A binder for BilS, a flavodoxin family protein from Neglectibacter timonensis, faces a mixed chemical problem. The site spreads across helices and loops, where aromatic and aliphatic side chains lie among charges of both signs. A nanobody has to cover the greasy parts while compensating any polar group that it cuts off from water.

The target sequence is: MKAYKYSIVYSSRTGNTEFLARAIREALPQESCEYFGPAERRALKSSLLFIGFWTDKGACDSDTSLFLNAVHNKRIFLFGTAGFSGNDSYYEAILTQVKELIDPSNRILGAFLCQGKMPAPVRRRYEELLRQNPGDSKVRQLLENFDRAADHPNAADCEALLRCVEQALKKF

The starting nanobody (VHH) is: QVQLQESGGGLVQAGGSLRLSCVASGRTDDLKSFVWFRQAPGKERKFVAAIRDGGTYYAESVKGRFTISRDNAKNTVHLQMNSLKPEDTAVYYCHSIDDLLPQVYWGKGTQVTVSS

Residues are numbered sequentially along each chain, without an antibody numbering scheme. All structures and binding effects here are computed, not measured. Each candidate is built on the best design so far, called the template, and compared with it. Substitutions are always in the nanobody.

## Candidate 1: Q103R

Q103R, in CDR3, is computed to be unfavorable. It replaces a neutral amide with a long, positively charged side chain. The model cannot place either this candidate or the starting design reliably on BilS, so no contacts explain the difference.

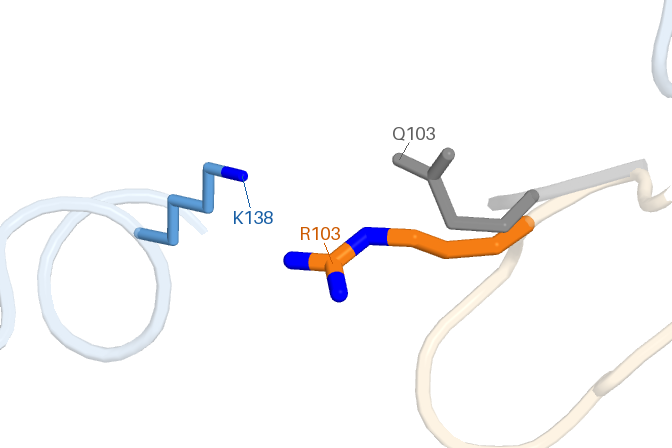
Q103R is shown with target Lys138, with the old side chain in gray, the new one in orange and target residues in blue. Only one of the repeated predictions is pictured each time, with dashes for its possible hydrogen bonds; the description keeps to bonds found in a majority of the models.

## Candidate 2: V104E

With V104E, predicted binding is weaker. A small hydrophobic CDR3 residue becomes an acid, which is costly to bury, but the binding geometry is too uncertain to confirm that as the cause.

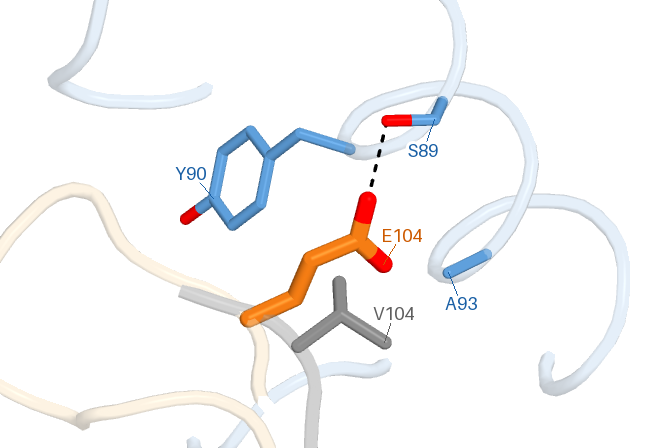
V104E is shown with target Ser89, Tyr90 and Ala93.

## Candidate 3: Y57R + D99I

The Y57R + D99I candidate is less likely to bind, by the model. CDR2 trades an aromatic ring for a positive charge, and CDR3 trades an acid for a hydrocarbon. The complex stays ill defined, and the two effects cannot be separated.

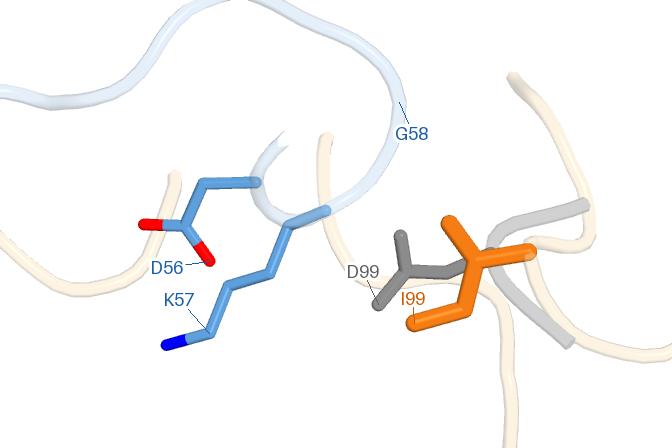
D99I is shown with target Asp56, Lys57 and Gly58.

## Candidate 4: Q103I

Q103I gives weaker predicted binding. A branched hydrophobic side chain, like arginine before it, fails to improve on the nanobody's Gln103, and again there are no dependable contacts to interpret.

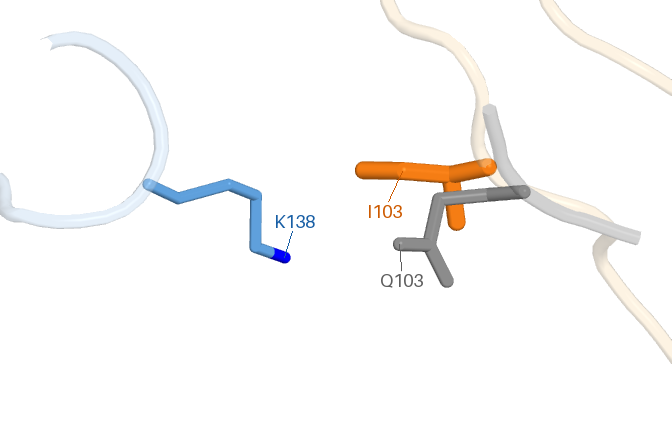
Q103I is shown with target Lys138.

## Candidate 5: S33G + L100I

Together, S33G + L100I are computed to be unfavorable. The first removes a hydroxyl and loosens the CDR1 backbone, while the second moves a CDR3 side-chain branch closer to the main chain. Without a settled complex, neither can be singled out.

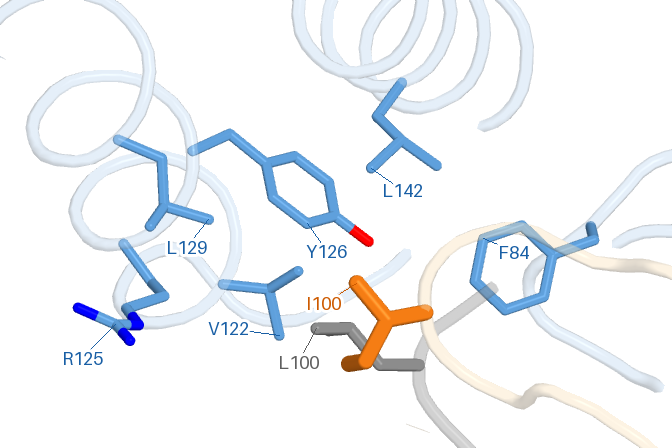
L100I is shown with target Phe84, Val122, Arg125, Tyr126, Leu129 and Leu142.

## Candidate 6: Y57S

Y57S makes the nanobody less likely to bind, by the model. Serine keeps a hydroxyl but gives up the ring and most of its reach. Whether that explains the result is unclear, since the nanobody's placement remains uncertain.

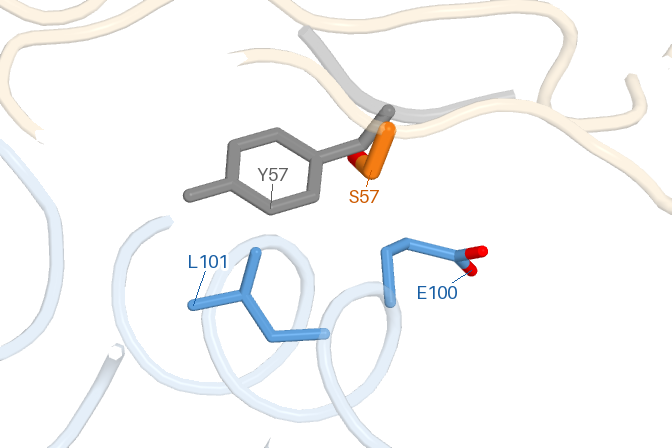
Y57S is shown with target Glu100 and Leu101.

## Candidate 7: S33Y

For S33Y, predicted binding is weaker. This bulky aromatic in CDR1 yields no trustworthy geometry from which to read a cause. The starting design is still the template.

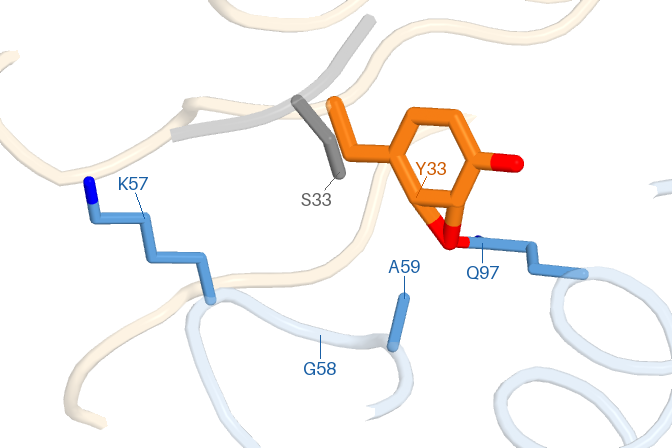
S33Y is shown with target Lys57, Gly58, Ala59 and Gln97.

## Candidate 8: S33N

S33N is computed to be favorable. The model now places the nanobody with confidence, and its Asn33 hydrogen bonds to the backbone of target Lys57 and to target Gln97.

An amide can both donate and accept hydrogen bonds. Asparagine plausibly reaches partners that serine and glycine cannot, without the bulk of tyrosine. This candidate becomes the template.

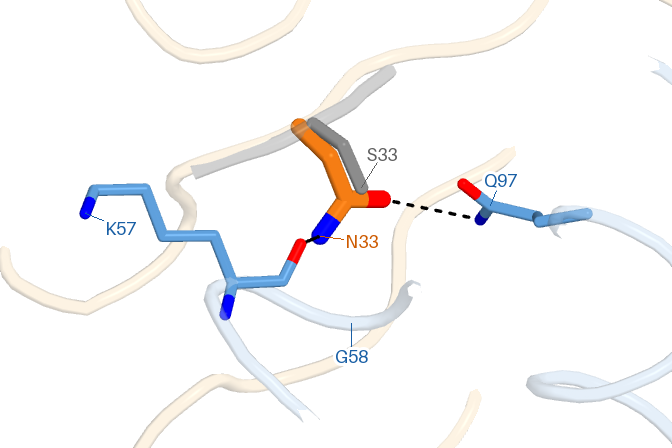
S33N is shown with target Lys57, Gly58 and Gln97.

## Candidate 9: P102G + Q103E

With P102G + Q103E, predicted binding is much stronger. The nanobody's Pro102 rests against target Phe84 and Tyr90 and makes a backbone hydrogen bond to Asn87, whereas glycine only grazes these residues. Next door, Gln103 merely brushes target Tyr90, but Glu103 forms a salt bridge with target Lys138.

Elsewhere, the nanobody's Arg52 gains a hydrogen bond to target Gln97 as Asn33 loses its own and settles against target Lys57. Its Asp99 gains a bond to the target Gly58 backbone, and its Arg27 no longer sits close to the like charge of target Arg125.

Glycine may free the loop while glutamate supplies a complementary charge, though neither is tested alone. Both are carried forward.

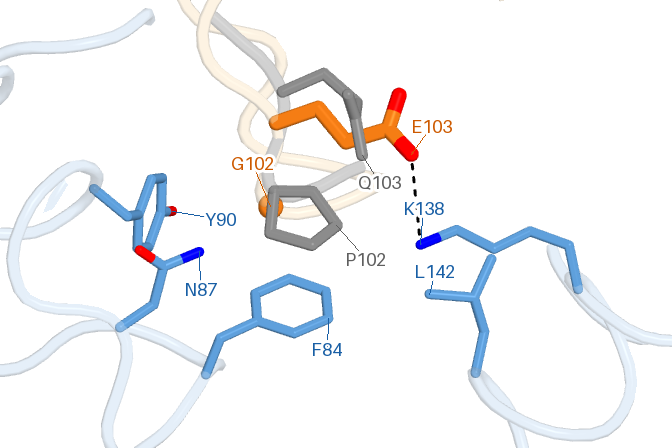
P102G + Q103E are shown with target Phe84, Asn87, Tyr90, Lys138 and Leu142.

## Candidate 10: L100Y

L100Y is less likely to bind than the template, by the model. The nanobody's Leu100 nestles against target Arg125 and Tyr126. Tyrosine keeps the backbone hydrogen bond to Tyr126 but shifts its side-chain contact to target Val122.

The rigid ring probably fits this surface less well than leucine. A restored hydrogen bond from the nanobody's Asn33 to target Gln97 does not compensate.

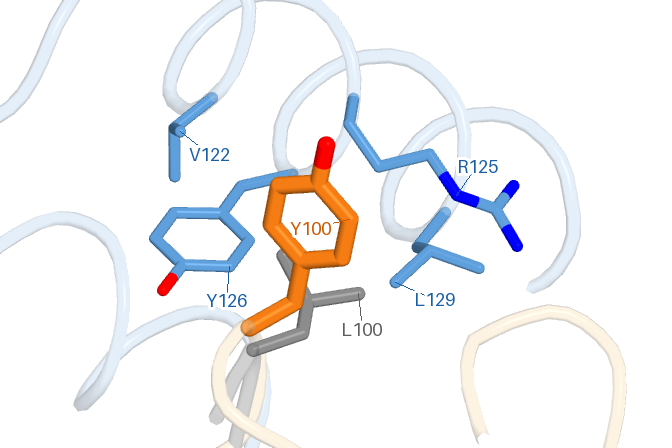
L100Y is shown with target Val122, Arg125, Tyr126 and Leu129.

## Candidate 11: D99R

D99R is computed to be strongly unfavorable. In the template, Asp99 lies against target Lys57 and hydrogen bonds to the backbone of Lys57 and Gly58, as well as to Tyr90. With arginine, the model loses confidence in the complex altogether.

A compact carboxylate is well suited to accepting hydrogen bonds from backbone NH groups. Arginine is a longer, positively charged donor, and probably cannot take over that role.

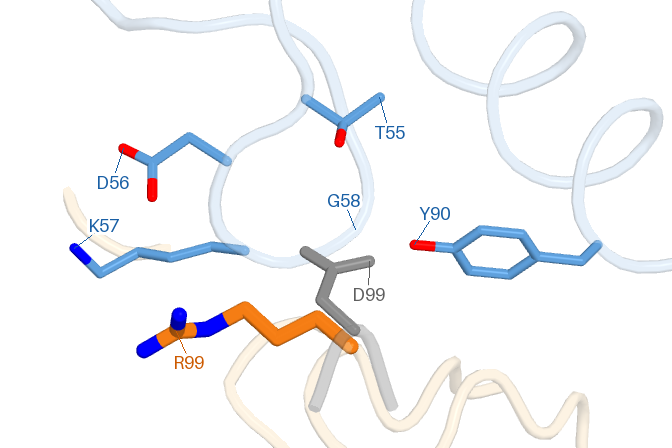
D99R is shown with target Thr55, Asp56, Lys57, Gly58 and Tyr90.

## Candidate 12: D29A + D99N

Predicted binding is weaker with D29A + D99N. CDR1 position 29 has no persistent target contact with either residue. Asn99 still touches target Lys57 and Gly58 and bonds to Tyr90, but the hydrogen bonds to the target backbone disappear. The nanobody's Arg52 also leaves target Ala59, while Asn33 regains its bond to target Gln97.

Because asparagine nearly matches aspartate in size, this suggests that the carboxylate itself matters, although D29A could contribute indirectly.

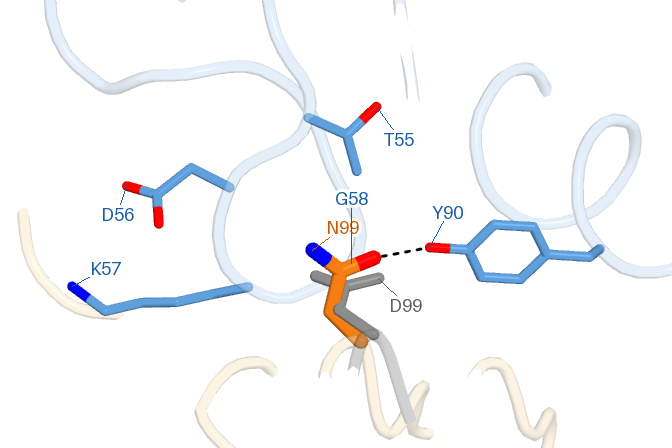
D99N is shown with target Thr55, Asp56, Lys57, Gly58 and Tyr90.

## Candidate 13: I97Y

I97Y leaves the nanobody far less likely to bind, by the model. Its CDR3 residue Ile97 fits among target Gly58, Tyr90, Ala93 and Ile94, and no reliable complex survives the substitution. This largely hydrophobic recess probably lacks room for a tyrosine ring and its polar hydroxyl.

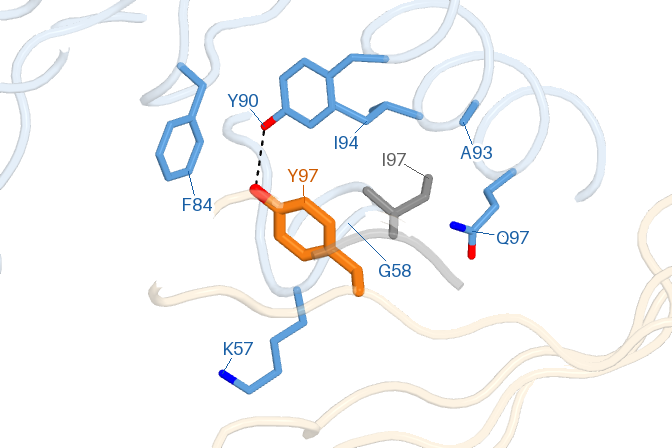
I97Y is shown with target Lys57, Gly58, Phe84, Tyr90, Ala93, Ile94 and Gln97.

## Candidate 14: V35T + E103L

The pair V35T + E103L is computed to be unfavorable. In CDR1, Val35 leans on target Gln97, and threonine turns that contact into a hydrogen bond. Leu103 gives up the salt bridge to target Lys138 and only skims Tyr90.

The nanobody's Asp53 gains a salt bridge with target Lys57, but its Arg27 approaches target Arg125 again and its Ile97 loses touch with target Ile94. Losing the Lys138 pairing is a plausible cause, though it is not isolated. The template stays unchanged.

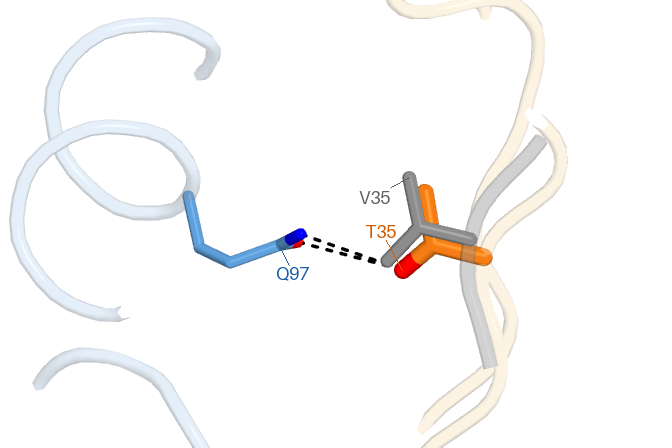
V35T is shown with target Gln97.

## Candidate 15: L101M

L101M gives stronger predicted binding. The nanobody's Leu101 contacts target Leu142. Methionine keeps that contact, also lies against target Lys138, and adds a hydrogen bond to it involving the backbone.

The unbranched, flexible side chain may let CDR3 settle closer. The gain comes despite the nanobody's Asp99 losing its bond to target Tyr90, and Met101 joins the template.

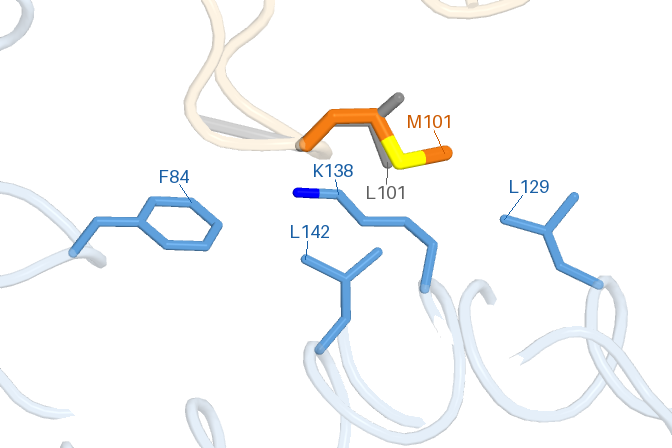
L101M is shown with target Phe84, Leu129, Lys138 and Leu142.

## Candidate 16: D30S + Y57H

The D30S + Y57H candidate is more likely to bind, by the model. In CDR1, Ser30 surrenders aspartate's salt bridge with target Arg125 and retains only a faint contact. In CDR2, His57 rests on target Leu101 as tyrosine does, and adds a hydrogen bond to the target Glu100 backbone.

The nanobody's Asn33 again bonds to target Gln97, and its Arg52 leaves target Ala59 and bonds to the Lys57 backbone. Histidine may help by offering both a ring, which serine lacks, and a well-placed donor, but the credit cannot be divided. Both substitutions are kept.

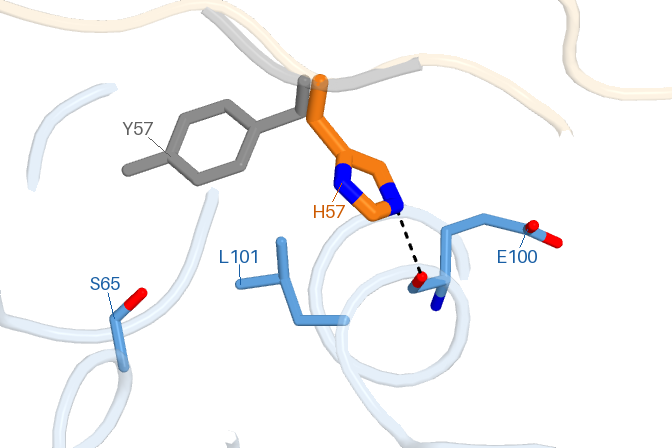
Y57H is shown with target Ser65, Glu100 and Leu101.

## The resulting design

The best design overall carries D30S + S33N + Y57H + L101M + P102G + Q103E. Its predicted binding is much stronger than that of the start, and its interface is modelled with confidence.

Its sequence is: QVQLQESGGGLVQAGGSLRLSCVASGRTDSLKNFVWFRQAPGKERKFVAAIRDGGTHYAESVKGRFTISRDNAKNTVHLQMNSLKPEDTAVYYCHSIDDLMGEVYWGKGTQVTVSS

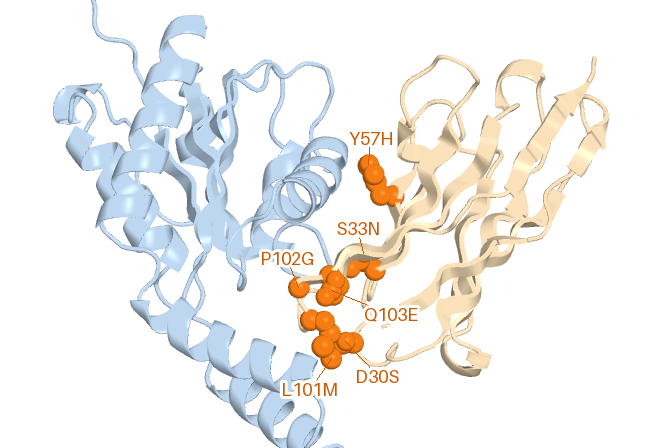
The whole final complex is shown with the target in pale blue, the nanobody in pale orange and the side chains that differ from the start as orange spheres.

## What BilS asks of a binder

At the target's Lys57–Gly58 loop, the predictions favor compact polar groups that bond to the backbone, namely nanobody Asn33 and Asp99. Nanobody Arg52 supports them and, like Asn33, also bonds to target Gln97.

Against the helices, the model favors aliphatic CDR3 side chains: Ile97 by target Tyr90, Ala93 and Ile94, Leu100 by Arg125 and Tyr126, and Met101 by Leu142. Nanobody Val104 adds contact with target Tyr90 and Ala93, while framework Phe37 and Phe47 cover target Thr96 and Glu100.

Around this core, the favored design pairs Gly102 with an acid at 103 facing target Lys138, places His57 by target Glu100 and Leu101, and has Arg27 in a salt bridge with target Asp136. A salt bridge is not always worth keeping, since the design improves while losing the one at nanobody position 30.

The predictions argue against tyrosine at nanobody positions 33, 97 and 100, an acid at 104, serine at 57, and replacing the acids at 99 and 103. The heaviest computed penalties come from tyrosine at 97 and arginine at 99.